Side-chain swaps in a minibinder against a Streptomycetaceae regulatory protein

The target was a regulatory protein from Streptomycetaceae, possibly a single domain of it: MRSIPVDTSAAMLMCATEPQVKLKDLKTGEVSTDRDTGATLYTVGIVFIANGAADVVKVTVPEPGLPNGLTAGSPLVLTGLVALPWENNMGGQMRHGVAFRASAVALKAA

The starting design was a 63-residue minibinder: SNLFRQAERVVRELKRAGPPGVTDKVLDDLERALKRYVEEELSGLDPETFMNGAVRLIRAAAQ

The predicted pose of the binder on its target:
């Protein structure tokens, strides 16, 4: 699997949705964990504003990388943001996308 | 209530108010993202809180 570093030095970032535990299996409720460390993974909805454009993306963050008090509307800094291209073949249909992961999220002073 | 209509109303009101440093393009981008996100990741996302937070962030960065 290939990871692509994403530069955020010129971006404005805000929490769109509070961290939620990332589920590996929706039916059983099995949580997703970091393969290398065993840490529970969370998803955070993040507003990404750069170069006169804006979007909202889900970013996966391991539990040790989450700050206290992260709420919707909080300005953020991301550490180690990477894009992770993925693809699979489900029932004869090729599917692909890009996932995002960061090592940490920090609150930015207002 | 229809979250799509709420998002459209908030964006329309913000465009009328014309907050400094916030372009109509950025507001349109955020509206589009909010609508997609609600469709795919439906949860406690509040369009007014989302849009007002984004506007505050942009204005703070312009200072």
């Amino acid at each position: 699997m290939r990871s692509i570093p994403v530069d955020t030095s010129a971006a404005m970032l805000m929490c769109a949705t509070e961290p939620q535990v990332k589920l590996k299996d929706l039916k059983t409720g099995e949580v997703s964990t970091d393969r290398d460390t065993g840490a529970t993974l969370y998803t955070v909805g993040i507003v990404f504003i750069a170069n006169g454009a804006a979007d909202v993306v889900k970013v996966t963050v391991p539990e040790p990388g989450l700050p206290n008090g992260l709420t919707a509307g909080s300005p953020l800094v991301l550490t180690g943001l990477v894009a992770l291209p993925w693809e699979n073949n489900m029932g004869g249909q090729m599917r692909h996308g890009v996932a995002f992961r960061a090592s940490a999220v920090a609150l930015k002073a207002a | 209530s229809n979250l799509f209509r709420q998002a459209e109303r908030v964006v329309r009101e913000l465009k009328r108010a014309g907050p400094p440093g916030v372009t109509d393009k950025v507001l349109d981008d955020l509206e589009r993202a909010l609508k997609r996100y609600v469709e795919e990741e439906l949860s406690g996302l509040d369009p007014e809180t989302f849009m007002n937070g984004a506007v505050r962030l942009i204005r703070a960065a312009a200072q």

All structures and changes in binding described here were predictions, not measurements.

The first variant put tyrosine in place of the binder's Ala54 and phenylalanine in place of Leu57, and was predicted to weaken binding. On helix 3, the alanine had grazed the target's Met14, while the leucine lay against Met14 and Pro75. The variant had no reliable pose. Two aromatic rings may have crowded this patch, but neither was tested alone.

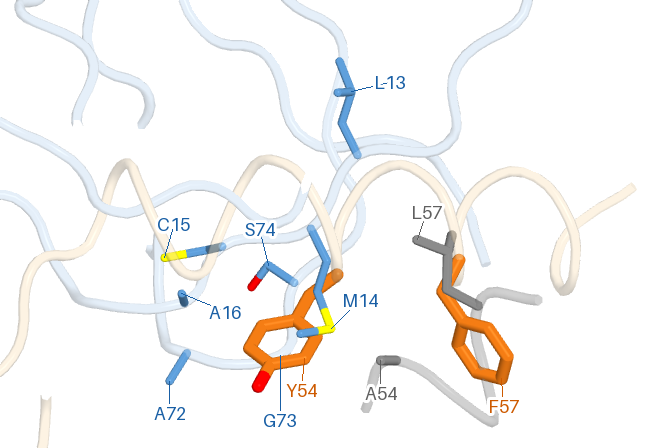
Tyrosine in place of Ala54 and phenylalanine in place of Leu57, overlaid on the earlier pose, with old side chains gray, new ones orange and target residues, including Met14 and Ala16, blue. The close-ups each come from a single predicted structure, whose polar contacts are dashed; some don't hold up in repeat predictions, and the text doesn't count them.

Tyrosine in place of Asp29 also had a negative predicted effect. The aspartate, on helix 2, had rested against the target's Ala54, and the tyrosine variant could not be placed with confidence. A short, polar side chain may suit this spot better.

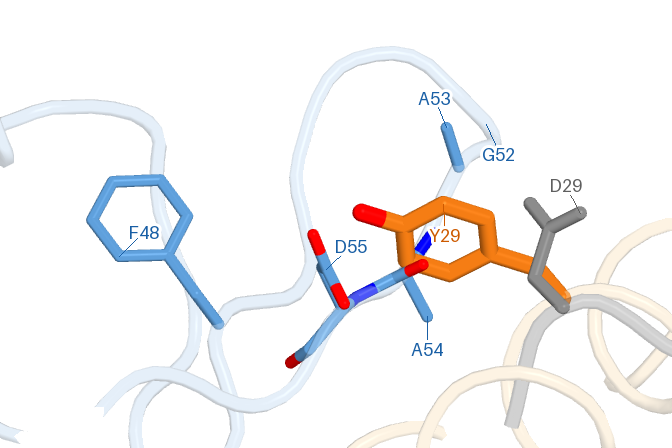
Tyrosine in place of Asp29, overlaid on the earlier pose near the target's Ala53, Ala54 and Asp55.

With arginine in place of Ala60, predicted binding stayed about the same. The alanine, on helix 3, had made no steady contact, whereas arginine reached the target's Ala110 and hydrogen-bonded to its backbone. Losses elsewhere may have offset this: the binder's Tyr37 gave up its hydrogen bond to the target's Thr17, and Leu57 left the target's Met14. The swap was not kept.

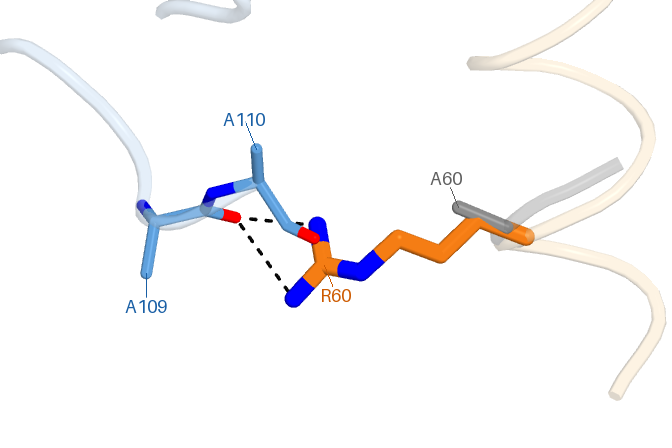
Arginine in place of Ala60, beside the target's Ala109 and Ala110.

Valine in place of Leu30, with aspartate in place of Glu41, was predicted to diminish binding sharply. From helix 2, Leu30 had touched the target's Val47, and Glu41 had formed a salt bridge with the target's Lys58. No dependable pose emerged. Both swaps kept the side chain's character but shortened it, suggesting that reach mattered at one position or both.

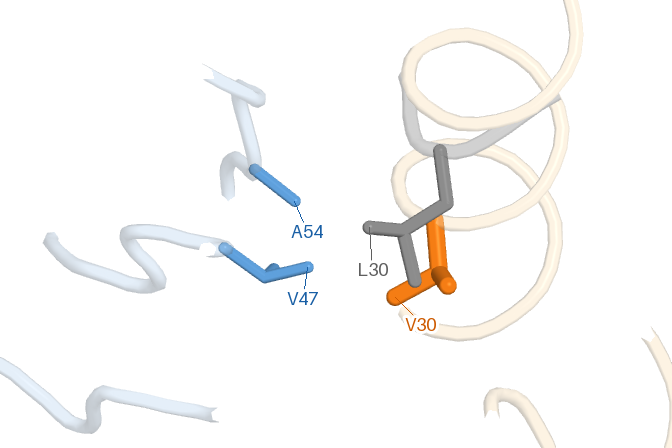
Valine in place of Leu30, near the target's Val47 and Ala54.

Proline in place of Asp29 made the design much less likely to bind, by the model. The pose became uncertain, so the old contact with the target's Ala54 could not be followed. Proline lacks the backbone hydrogen used in helical bonding and may have distorted helix 2.

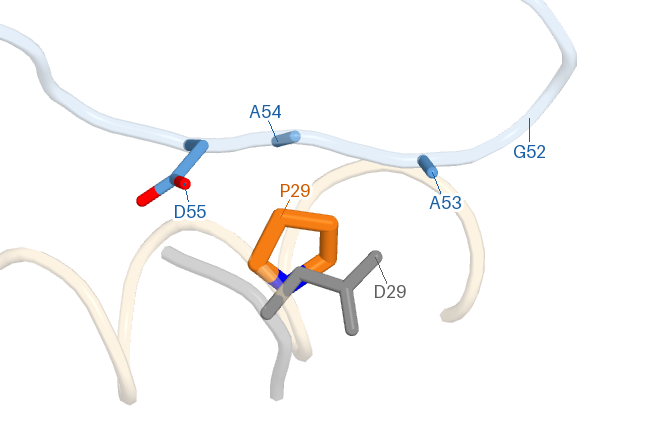
Proline in place of Asp29, overlaid on the earlier pose beside the target's Gly52 through Asp55.

For aspartate in place of Leu30 and lysine in place of Glu41, the predicted effect was strongly negative. The model found no convincing complex. In the old arrangement, the aspartate would have brought a charge to the target's nonpolar Val47, and the lysine would have faced a like charge on the target's Lys58. Either could account for the loss.

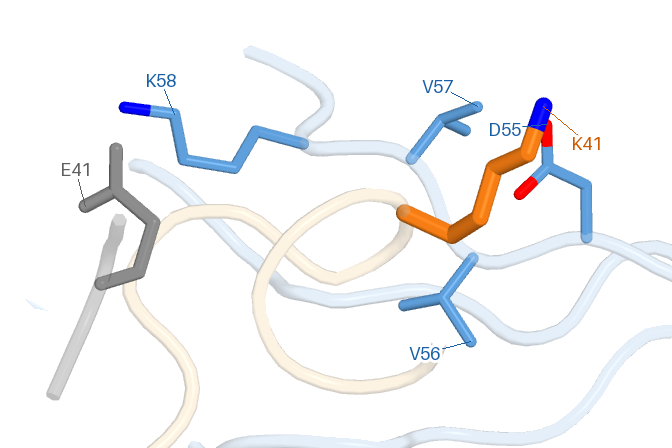
Lysine in place of Glu41, overlaid on the earlier pose beside the target's Asp55 through Lys58.

Tryptophan in place of Leu30, on its own, was predicted to weaken binding greatly. Leucine had fitted against the target's Val47, but tryptophan gave no trustworthy pose. Being hydrophobic was apparently not enough here, and size or shape probably counted too.

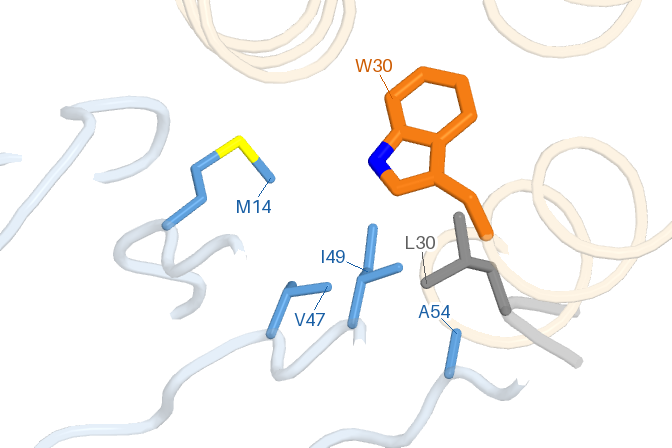
Tryptophan in place of Leu30, with the target's Met14, Val47, Ile49 and Ala54.

Glutamine in place of Val26 left the design less likely to bind, by the model. The valine, on helix 2, had sat against Gly52 in a target loop, and the glutamine's placement was uncertain. Glycine allows a close approach, which may favor a compact, nonpolar partner over a longer, polar one.

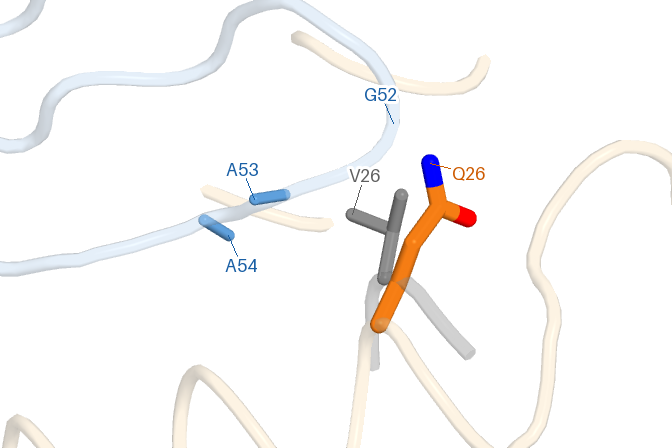
Glutamine in place of Val26, next to the target's Gly52, Ala53 and Ala54.

Pairing phenylalanine in place of Leu30 with serine in place of Arg36 was predicted to diminish binding severely. The old residues had met the target's Val47 and Asp55, respectively, and the new pose was unresolved. Serine could not reproduce arginine's salt bridge to Asp55, and the ring may have fitted poorly, though their effects could not be separated.

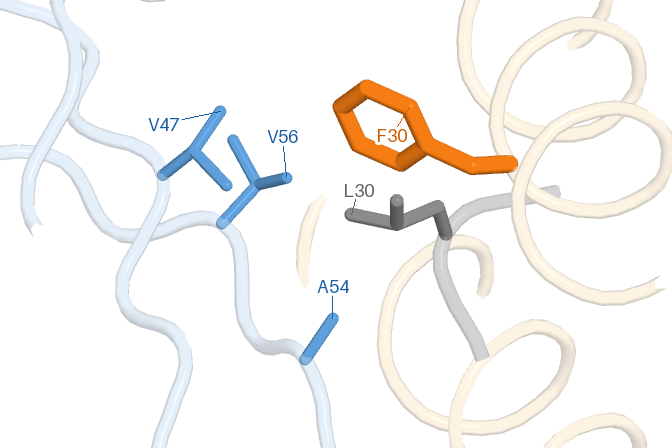
Phenylalanine in place of Leu30, near the target's Val47, Ala54 and Val56.

Proline in place of Arg36 and alanine in place of Leu45 had a large negative predicted effect. Arg36 had paired with the target's Asp55, while Leu45, in a binder loop, had leaned on the target's Thr17. Without a credible pose, the missing charge, a bent helix and reduced loop packing all remained possible causes.

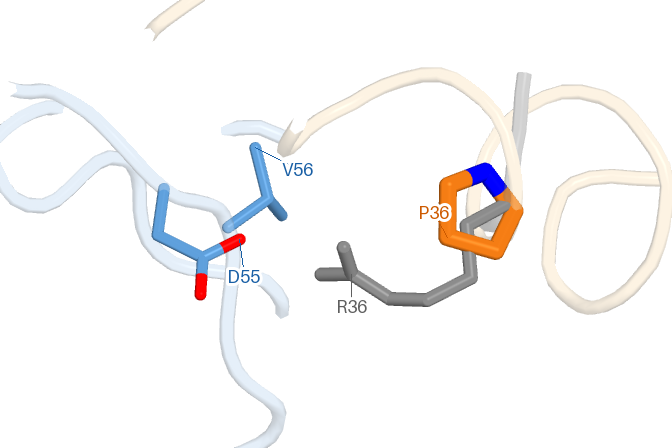
Proline in place of Arg36, overlaid on the earlier pose by the target's Asp55 and Val56.

By the model, methionine in place of Asp29 made binding far less likely. Nothing could be reliably modelled to replace the aspartate's contact with the target's Ala54. With tyrosine and proline also disfavored, the aspartate's charge or hydrogen bonding seemed to contribute more than its modest packing suggested.

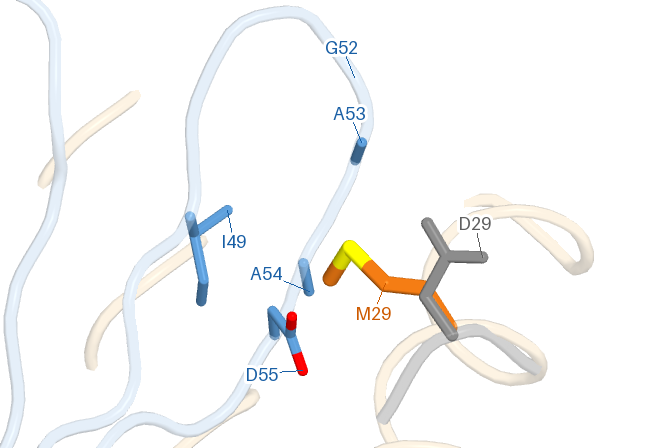
Methionine in place of Asp29, overlaid on the earlier pose near the target's Ile49, Ala54 and Asp55.

Tyrosine in place of Leu34 was predicted to strengthen binding, and this variant replaced the starting design as the best design so far. Neither side chain at this helix 2 position touched the target steadily, so the contacts did not explain the gain.

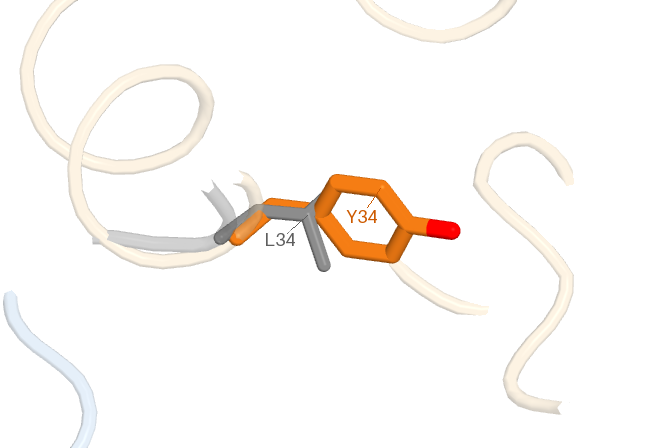
Tyrosine in place of Leu34, with no target residue close enough to draw.

Arginine in place of Ala60, now alongside Tyr34, had a positive predicted effect and was kept. Where alanine had no lasting contact, arginine just brushed the target's Ala110, and the binder's Tyr37 picked up packing against the target's Gly45. These small changes did not clearly explain the gain, but the swap's value appeared to depend on the surrounding sequence.

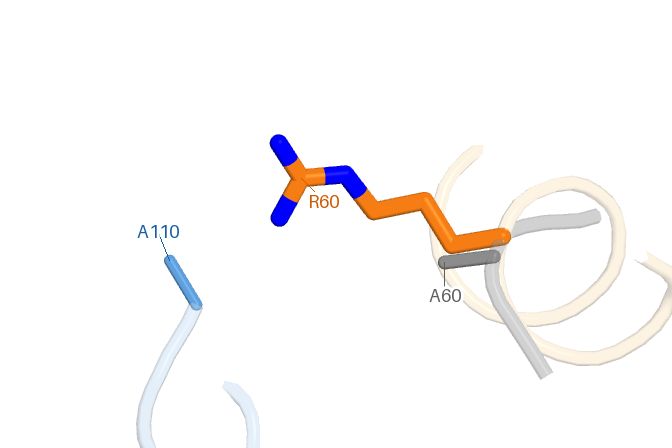
Arginine in place of Ala60, beside the target's Ala110.

Arginine in place of Leu57 was predicted to weaken binding greatly. In the best design so far, the leucine lay against the target's Met12, Leu13 and Pro75. Arginine held no steady contact, probably because this nonpolar patch offered its charge no partner. The pose shifted: the binder's Val26 left the target's Gly52, and Phe50 left the target's Ala16 and Val47. Instead, the binder's Gln6 and Arg9 met the target's Ala72, and Gln6 hydrogen-bonded to the backbone of the target's Glu18.

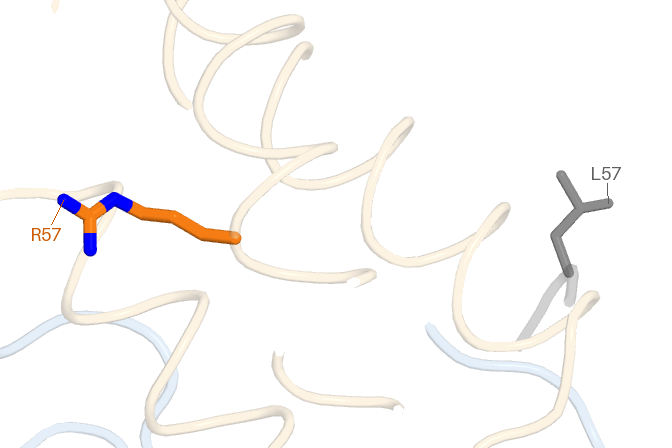
Arginine in place of Leu57, with the old binder overlaid on the new pose and no target residue near enough to draw.

Valine in place of both Ser43 and Leu57 was predicted to boost binding, and both swaps were carried forward. Loop position 43 only skimmed the target's Thr17, before and after. Val57 stayed against the target's Met12 and Pro75 and traded Leu13 for Met14. The binder's Thr49, Ala54 and Arg60 also gained packing against the target's Ala72, Met14 and Ala110, respectively. The smaller side chain at 57 may have let helix 3 settle closer, although neither swap was isolated.

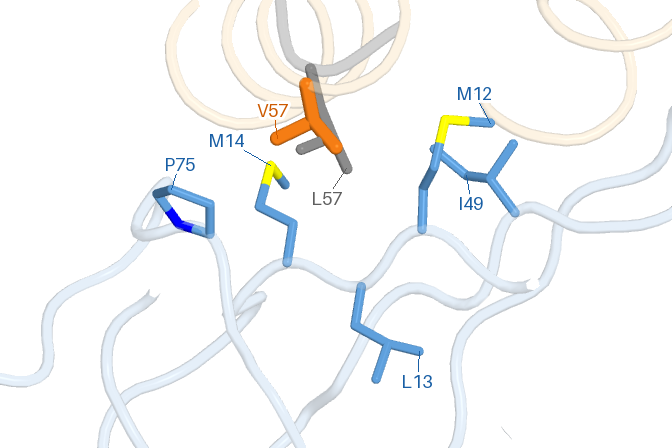
Valine in place of Leu57, among the target's Met12, Leu13, Met14, Ile49 and Pro75.

Isoleucine in place of both Leu45 and Thr49 made the design more likely to bind, by the model, and the pair was retained. Leu45 had by then been touching the target's Ala16, and Ile45 covered both Ala16 and Thr17. On helix 3, the binder's Ile49 kept threonine's contact with the target's Ala72. The added nonpolar packing may have outweighed the loss of Tyr37's hydrogen bond and packing with the target's Thr17.

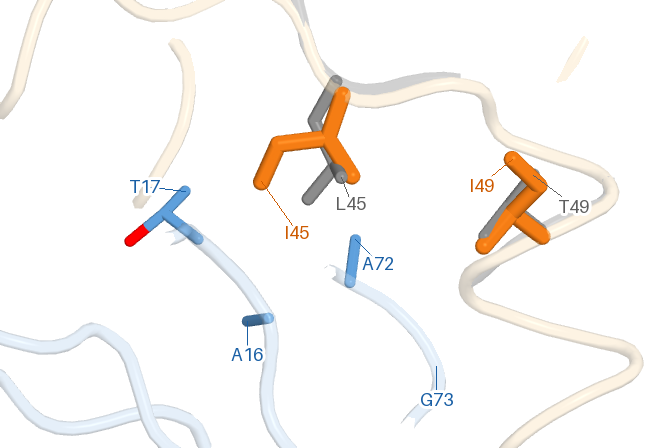
Isoleucine in place of Leu45 and Thr49, by the target's Ala16, Thr17, Ala72 and Gly73.

The predicted effect of arginine in place of Glu41 and glutamine in place of Phe50 was strongly negative. Glu41 had paired with the target's Lys58, and Phe50, on helix 3, had covered the target's Ala16, Val47 and Val56. The binder adopted a different pose in which neither new residue made steady contact. Charge repulsion, loss of the hydrophobic ring, or both could have been responsible.

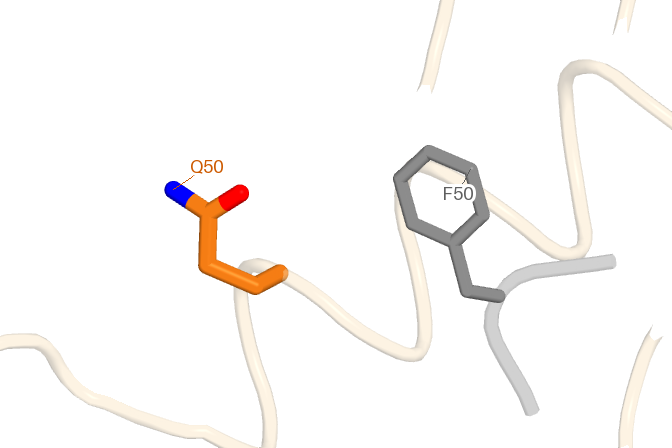
Glutamine in place of Phe50, with the old binder overlaid on the new pose and no target residue within drawing range.

Glutamine in place of Glu41 and tryptophan in place of Phe50 were together predicted to diminish binding. Trp50 kept phenylalanine's contacts and added the target's Met14, but Gln41 lost the salt bridge and scarcely reached the target's Lys58. The binder's Tyr37 moved from Lys58 to the target's Ala16 and Thr17, while the binder's Ile45 left Thr17. The missing charge pair was a plausible cause, though the larger ring could also have contributed.

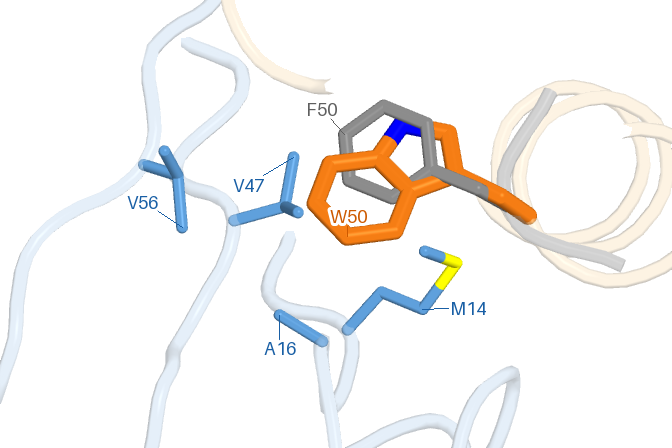
Tryptophan in place of Phe50, with the target's Met14, Ala16, Val47 and Val56.

The best design overall carried Tyr34, Val43, Ile45, Ile49, Val57 and Arg60. Its interface was modelled with confidence, and it was predicted to be far more likely to bind than the starting design.

Its sequence was: SNLFRQAERVVRELKRAGPPGVTDKVLDDLERAYKRYVEEELVGIDPEIFMNGAVRVIRRAAQ

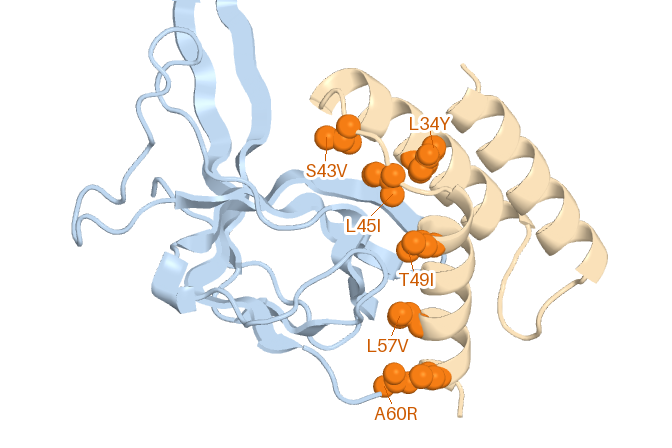
The whole final complex, with the target pale blue, the binder pale orange and side chains that differ from the start as orange spheres.

On helix 2, the predictions favored compact Val26 against the target's Gly52, and Asp29 and Leu30 against the target's Ala54, whose backbone the aspartate hydrogen-bonded in the final model. The binder's small Ala33 and aromatic Tyr37, both untested, lay over the target's Val56. Positive Arg36 and negative Glu41 complemented the target's Asp55 and Lys58, though each was only changed alongside another swap.

In the loop and helix 3, the predictions favored nonpolar side chains: isoleucines at 45 and 49 against the target's Ala16, Thr17 and Ala72, phenylalanine at 50 over the target's Ala16, Val47 and Val56, and valine at 57 on the target's Met12, Met14 and Pro75. The binder's unchanged Ile58 and Ala61 also met Met12. Tyr34, and then Arg60, helped despite little or no direct contact when introduced. The model disfavored replacing Asp29, proline in helix 2, glutamine at 26, tryptophan at 30 and arginine at 57, along with combinations that resized Leu30 or removed either salt bridge.